Side-chain replacements in a nanobody directed at a phage protein

The nanobody covers a largely helical surface of its target, a phage protein, where hydrophobic side chains lie among polar and charged ones beside an acidic C-terminal tail. All structures here are modeled, so every effect on binding is a prediction and not a measurement.

Target sequence: MIKLEIFNKKEKKKELYEREDTSVIELEEYWKLQEKIREYINTSDDPKKTTILEMQLKFIVKLFDDENITIDFLKKNIPSKKLNDTLVSVFREISPEEYEDEDSGDEEAK

Starting nanobody: QVQLVESGGGLVQPGGSLRLSCAASGFTISSYFMTWVRQAPGKGPEWIATITDRGKTFYADSTKGRFTISRDNAKNTLYLQMTSLKPEDTALYYCARHRGPSLYYDGYDYRGPGTQVTVSS

The two are predicted to dock like this:
């Protein structure tokens, strides 16, 4: 189950959107997103955070396929301090190998 | 097994130079974005520089022009060349591997234990 948590500012409450786990098709679309971002960063003279964010949000909108989930809705209702956690929570469920917590020096060094 | 091990830190006078190394094993360093981060006592981690899989580099404003990130793919090693060192550069320096290509949003999956740099008279 893939989960997207947002904070609806108008309703002043948390909202949780869910979808079933991805297939190989969605995994391939995720790999295309990652390659598109990699290419953008390596070829642009001045890569912009906003351009990268738009690519990632556009992918999430397409992934959930819900009339309430639009780029504007996500931009308005994801708290800025939770943006990275929100993105990671979605992407981890699509490609768990890239997000496996193996022994690392910062969090699991004990 | 992925491992990152930093070296080259030490005590240096203001205005001095140091070259830090980060030896990587268990993966190919040029397949990932790699980053140097520093953490001074009582402060949060500070991003210093990133090198992409294709060798493009990005620098924090605080160290831009004084620090250079590079790598040697044959030795599977990341470097940070530091010049014009200042007391405020005193910190634990560690290298980290990016989880993905977004530069800003993917976080790191592995880091080393770090090497101490102390800039003092």
């Amino acid at each position: 189950m893939i989960k997207l948590e947002i904070f609806n500012k108008k309703e002043k409450k948390k909202e949780l959107y869910e979808r079933e786990d991805t297939s190989v098709i969605e995994l391939e679309e995720y790999w295309k997103l990652q390659e598109k971002i990699r290419e953008y960063i390596n070829t642009s003279d001045d890569p912009k955070k906003t351009t990268i964010l738009e690519m990632q949000l556009k992918f999430i909108v397409k992934l959930f396929d819900d009339e309430n989930i639009t780029i504007d809705f996500l931009k308005k209702n994801i708290p800025s301090k939770k943006l990275n956690d929100t993105l990671v929570s979605v992407f981890r469920e699509i490609s768990p190998e890239e997000y496996e917590d193996e022994d690392s020096g910062d969090e699991e060094a004990k | 097994q992925v491992q990152l091990v930093e070296s080259g830190g030490g005590l240096v006078q203001p205005g001095g130079s140091l070259r830090l190394s980060c030896a990587a094993s268990g993966f190919t360093i040029s397949s990932y974005f790699m980053t140097w981060v520093r953490q001074a006592p009582g402060k949060g981690p500070e991003w210093i520089a990133t090198i992409t899989d294709r060798g493009k580099t990005f620098y924090a404003d605080s160290t831009k022009g004084r620090f250079t990130i590079s790598r040697d793919n044959a030795k599977n090693t990341l470097y940070l060349q530091m010049t014009s060192l200042k007391p405020e550069d005193t910190a634990l320096y560690y290298c980290a591997r990016h989880r993905g290509p977004s530069l800003y949003y993917d976080g790191y999956d592995y880091r080393g234990p770090g090497t101490q740099v102390t800039v003092s008279s």

Numbering is sequential along each chain and follows no antibody scheme. Each mutant is made from and compared with the template, the best design so far. Replaced residues always belong to the nanobody.

D53M replaces a CDR2 aspartate that forms a salt bridge with target R38 and a hydrogen bond with target N42. The mutant ranks far worse. It cannot be placed reliably on the target, plausibly because methionine reproduces neither polar interaction.

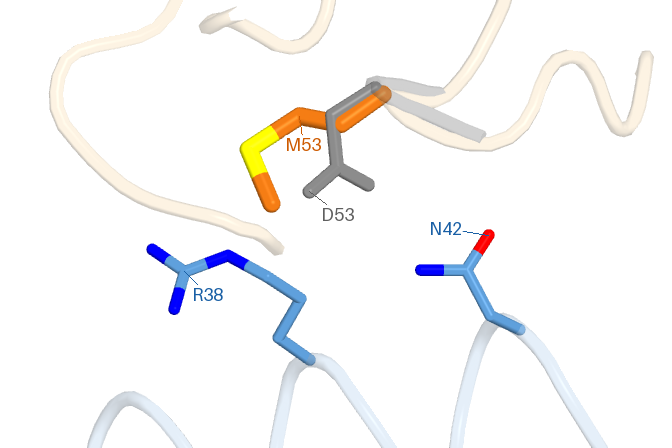
D53M laid onto the template's pose, with the old side chain gray, the new one orange and target R38 and N42 blue. Only one of the repeated predictions is pictured each time, with dashes for its possible hydrogen bonds; some don't hold up in repeat predictions, and the text doesn't count them.

D53Q, P101Y and D106F alter that aspartate, a CDR3 proline resting on target Q34, I37 and R38, and an aspartate grazing target Q34, Q56 and Y99. The combination is predicted to be strongly deleterious. No dependable pose emerges, and although losing D53 may again contribute, the effects cannot be separated.

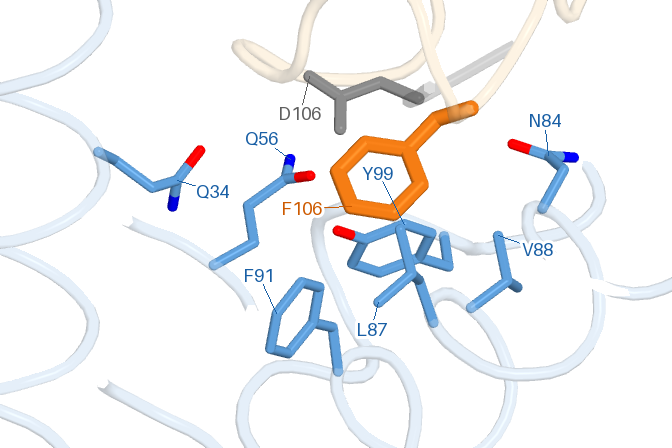
D106F with target Q34, Q56, L87, F91 and Y99.

T52Q lengthens a CDR2 residue that hydrogen-bonds to target N42. The calculation strongly disfavors it. The binding mode becomes uncertain, suggesting that this site needs threonine's short reach as well as its polarity.

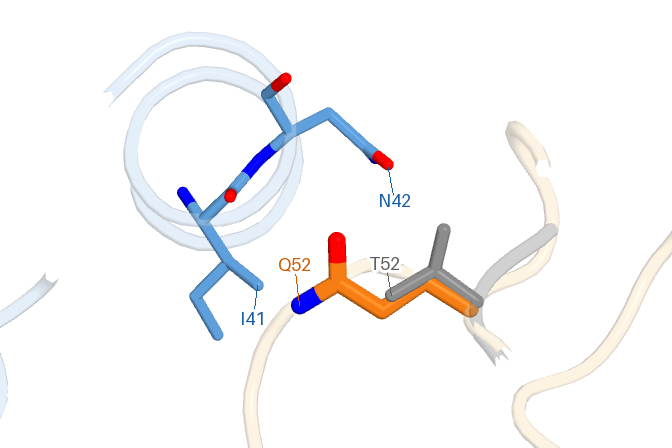
T52Q laid onto the template's pose, beside target I41 and N42.

D109R reverses the charge of a CDR3 residue that brushes target E98. This mutant is a better predicted binder and becomes the template. In a shifted pose, arginine lies against target D101 and pairs with D103, so charge complementarity with the acidic tail is the likely benefit.

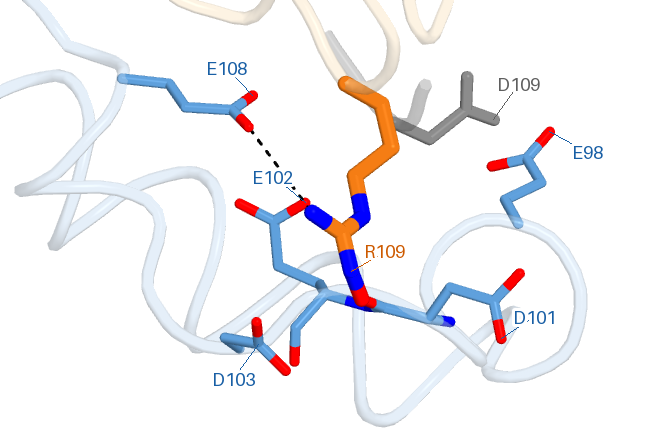
D109R with target E98, D101, E102 and D103.

G100L adds a side chain where CDR3 only skims target Q34. It ranks better and is kept. Leucine settles against target L87, V88 and F91, probably shielding this hydrophobic patch from water. The pose also adjusts, giving nanobody R99 a salt bridge to target D85.

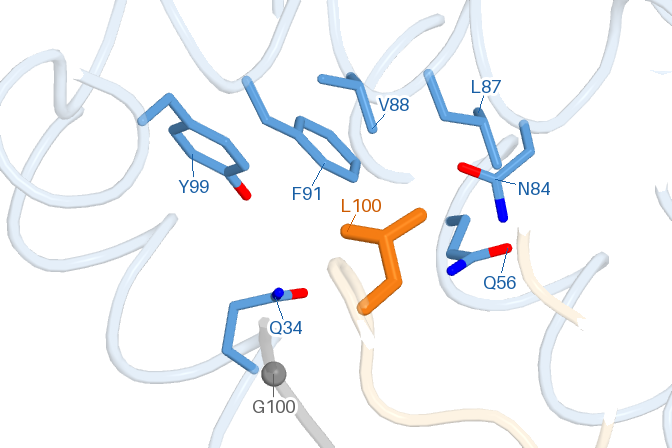
G100L with target Q34, L87, V88 and F91.

Y105F, D106F and R109D come together. In the template, Y105 hydrogen-bonds to the backbone of target E107 and E108, the D106 backbone bonds to target N84, and R109 pairs with target D85 and E102. The mutant is a poorer predicted binder. F106 meets target L83, N84 and L87, but positions 105 and 109 release the tail, consistent with the earlier preference for arginine at 109.

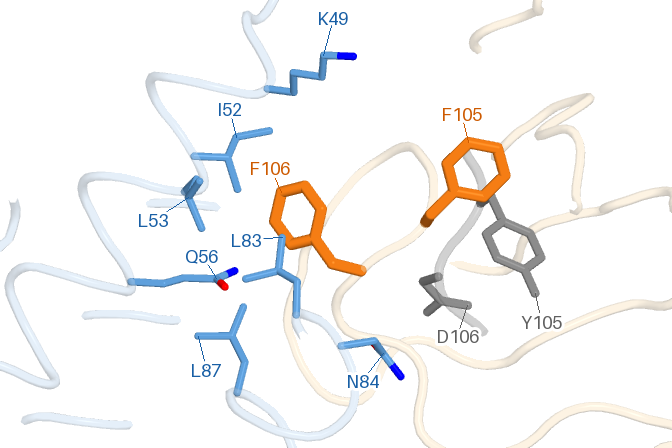
Y105F and D106F with target I52, L83, N84 and L87.

Y104N, G107Y and Y110N replace a tyrosine hydrogen-bonded to target K49, a glycine without a stable partner, and a tyrosine bonded to the backbone of target D101 and E102. The set is predicted to be beneficial and is carried forward. The pose moves and nanobody L100 reaches target N84, but the new side chains make little or no contact, leaving the gain unexplained.

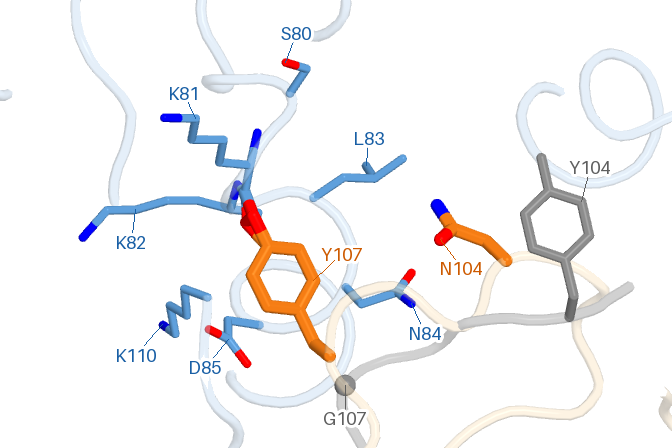
Y104N and G107Y near target L83, N84 and D85, with the previous nanobody laid onto the new pose.

R54L removes a CDR2 arginine that forms salt bridges with target E35 and E39 and leans on N42. The mutant ranks worse. Leucine keeps only the N42 contact, and in the altered pose nanobody R99 leaves target D85 and V88. Either loss could contribute.

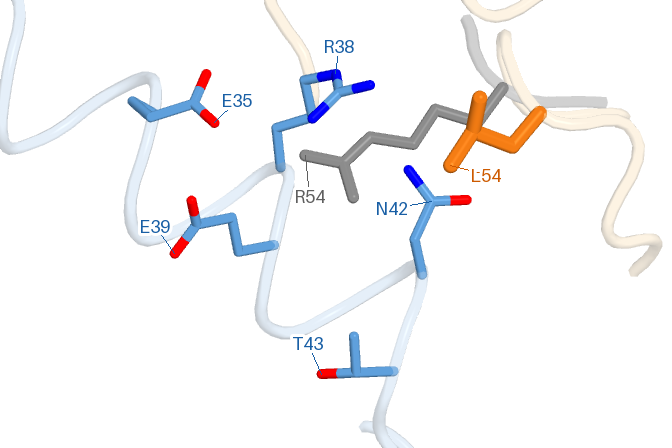
R54L with target E35, E39 and N42.

Y108F takes the hydroxyl from a CDR3 tyrosine with no persistent target contact. The replacement is predicted to be neutral and is not retained. Phenylalanine merely grazes target D106, and the hydroxyl appears to matter little.

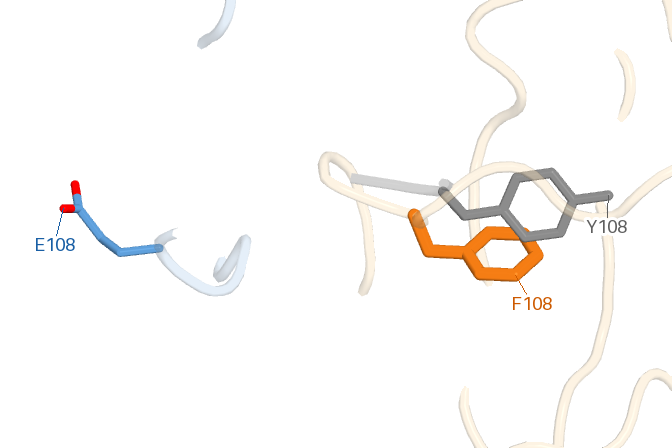
Y108F with target E108.

R97N, R99G and Y108L change two residues without stable partners along with R99, which pairs with target D85 and rests on V88. This is a far poorer predicted binder. Glycine loses both interactions, and nanobody L100 leaves target N84, L87 and V88. R99 may help seat the loop, although its effect is not isolated.

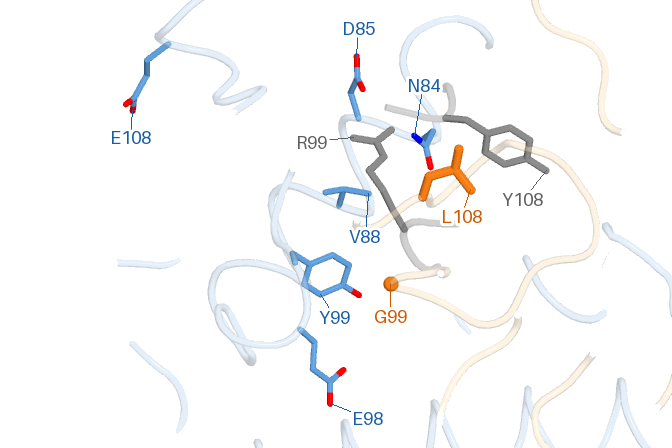
R99G and Y108L with target D85, V88, E98 and E108.

K56N, L100G and N104L affect a lysine bonded to the backbone of target I41 and S44, the leucine on the hydrophobic patch, and an asparagine skimming target K49, L83 and N84. The mutant ranks far worse. N56 bonds to the backbone of target N42 and L104 meets target K49, but G100 leaves the patch. That reversal probably accounts for part of the loss.

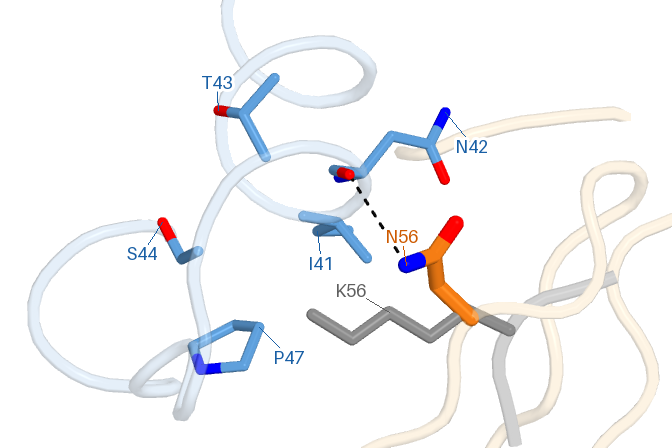
K56N with target I41, N42 and S44.

R54K, L100H and R109Y replace the arginine paired with target E35 and E39, the same leucine, and the arginine now paired with target D85 and E107. The calculation disfavors the combination. Those salt bridges disappear, and H100 lies against target Q34 instead, as might be expected of a more polar side chain.

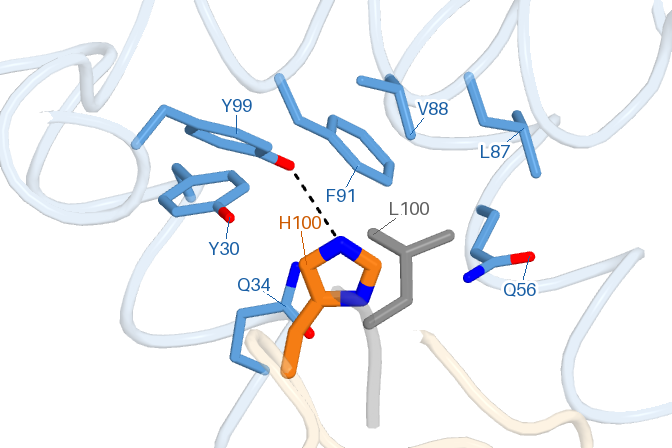
L100H with target Q34, L87, V88 and F91.

F33Y, R99L and Y107D alter a CDR1 phenylalanine against target R38 and I41, the arginine at target D85 and V88, and a tyrosine lacking stable contacts. Together they are predicted to be strongly deleterious. Y33 retains only target I41, L99 and D107 make glancing contacts, and nanobody D53 loses its bond to target N42. Disruption of either CDR2 or CDR3 contacts could be responsible.

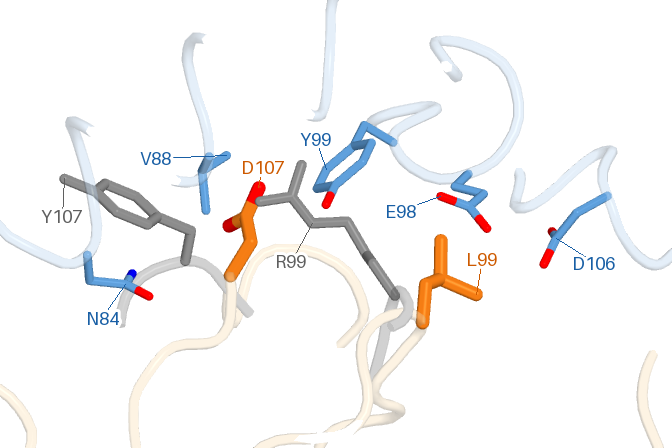
R99L and Y107D near target N84, V88 and Y99, with the template laid onto the new pose.

H98L changes a CDR3 histidine that has no lasting contact with the target. The mutant ranks worse. Leucine finds no partner either, but the pose shifts and nanobody R99 leaves target D85 and V88, suggesting an indirect effect through loop shape.

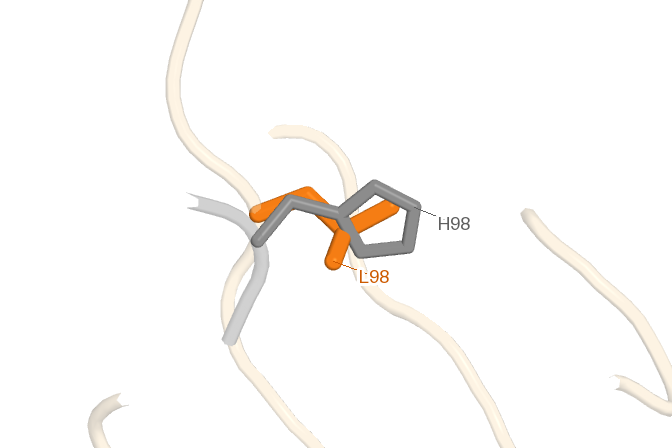
H98L, with no target residue near enough to be drawn.

R54G, H98L and Y105F remove the arginine paired with target E35 and E39 and change two residues that now lack stable contacts. The calculation favors this mutant, which becomes the template. G54 only brushes target N42, while nanobody D53 gains packing with target R38 and nanobody L103 with target I41 and K48. Glycine may let CDR2 settle differently, but no single replacement can be credited. Since H98L alone ranks worse, its companions apparently offset or alter its effect.

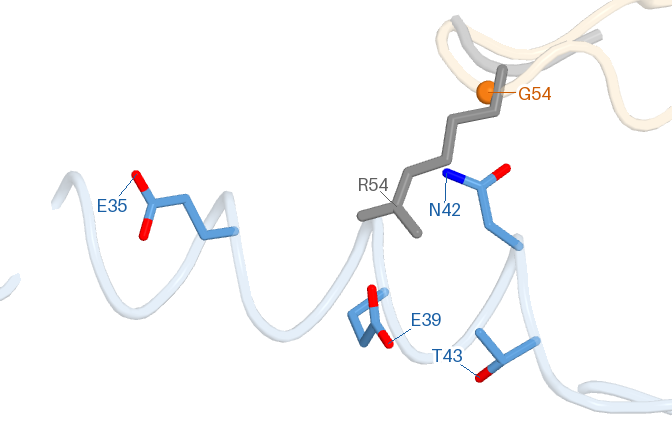
R54G with target E35, E39 and N42.

Y32N, F33Y and P101S replace a tyrosine without a steady partner, the phenylalanine on target I41, and the proline on target Q34, I37 and R38. The result is a far poorer predicted binder. Y33 still meets target I41, but serine makes only light contact and nanobody D53 loses target R38 and N42. The missing proline ring or the added hydroxyl at 33 may unsettle this region.

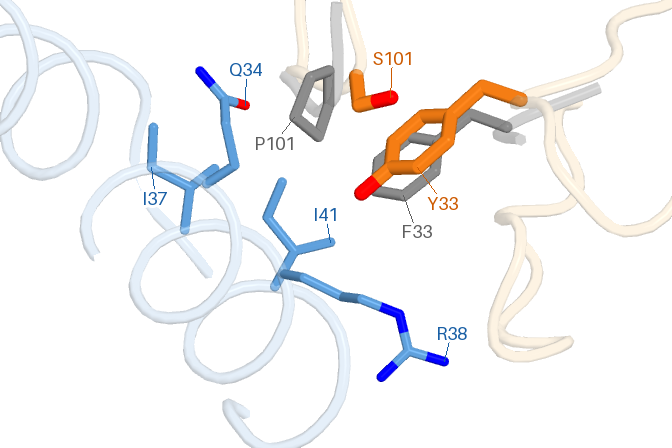
P101S and F33Y with target Q34, I37, R38 and I41.

T52P, R99L and L103P change the threonine bonded to target N42, the arginine paired with target D85 and E102, and a leucine nestled among target I41, P47, K48, K49 and I52. The mutant is strongly disfavored by the calculation. No reliable complex is obtained, perhaps because the prolines distort their loops while useful side chains are lost.

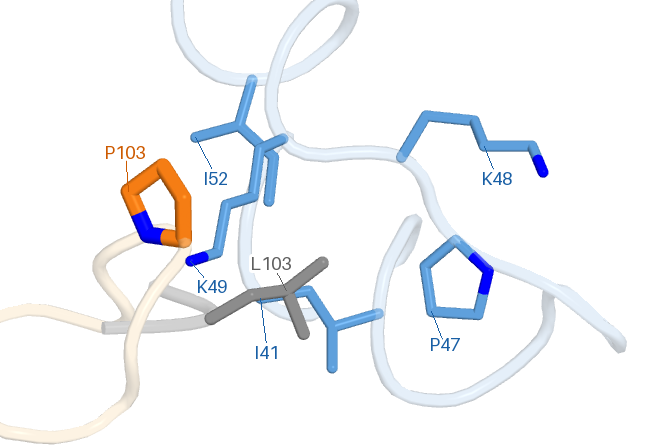
L103P laid onto the template's pose, among target I41, P47, K48, K49 and I52.

The best design carries R54G, H98L, G100L, Y104N, Y105F, G107Y, D109R and Y110N. It ranks far better than the starting nanobody, and its interface is modeled with confidence.

Final sequence: QVQLVESGGGLVQPGGSLRLSCAASGFTISSYFMTWVRQAPGKGPEWIATITDGGKTFYADSTKGRFTISRDNAKNTLYLQMTSLKPEDTALYYCARLRLPSLNFDYYRNRGPGTQVTVSS

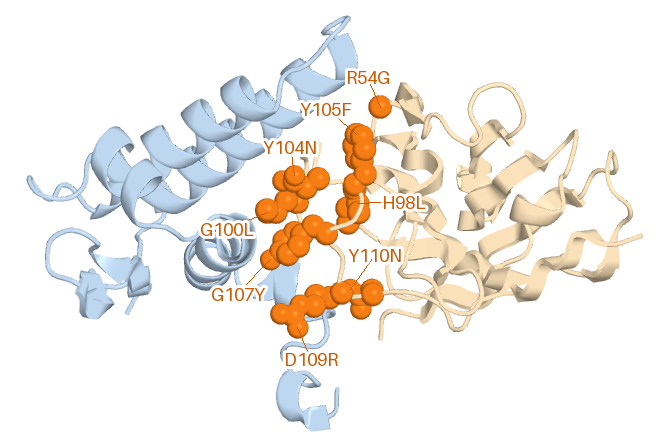
The whole final complex, with the target pale blue, the nanobody pale orange and side chains differing from the start as orange spheres.

The predictions favor short polar residues at nanobody positions 52 and 53, where threonine and aspartate engage target N42 and the aspartate also meets R38. Around them, nanobody F33, F58, P101 and L103 provide nonpolar packing between target Q34 and I52, and nanobody K56 bonds to the target backbone. The clearest predicted gains come from leucine at 100, facing target V88 and F91, and arginine at 109, near acidic target residues, although R109 has no steady partner in the final model. In that model nanobody R99 pairs with target D85 and E102, while nanobody N104, Y107 and N110 supply hydrogen bonds around target N84, D85 and D101.

The calculation disfavors the longer side chains tried at 52 and 53, and combinations that remove R99, L100 or P101, place tyrosine at 33, or put prolines at 52 and 103. The salt bridges from position 54 appear dispensable in at least one setting, so replacements there and at 98 are best judged together with the changes that accompany them.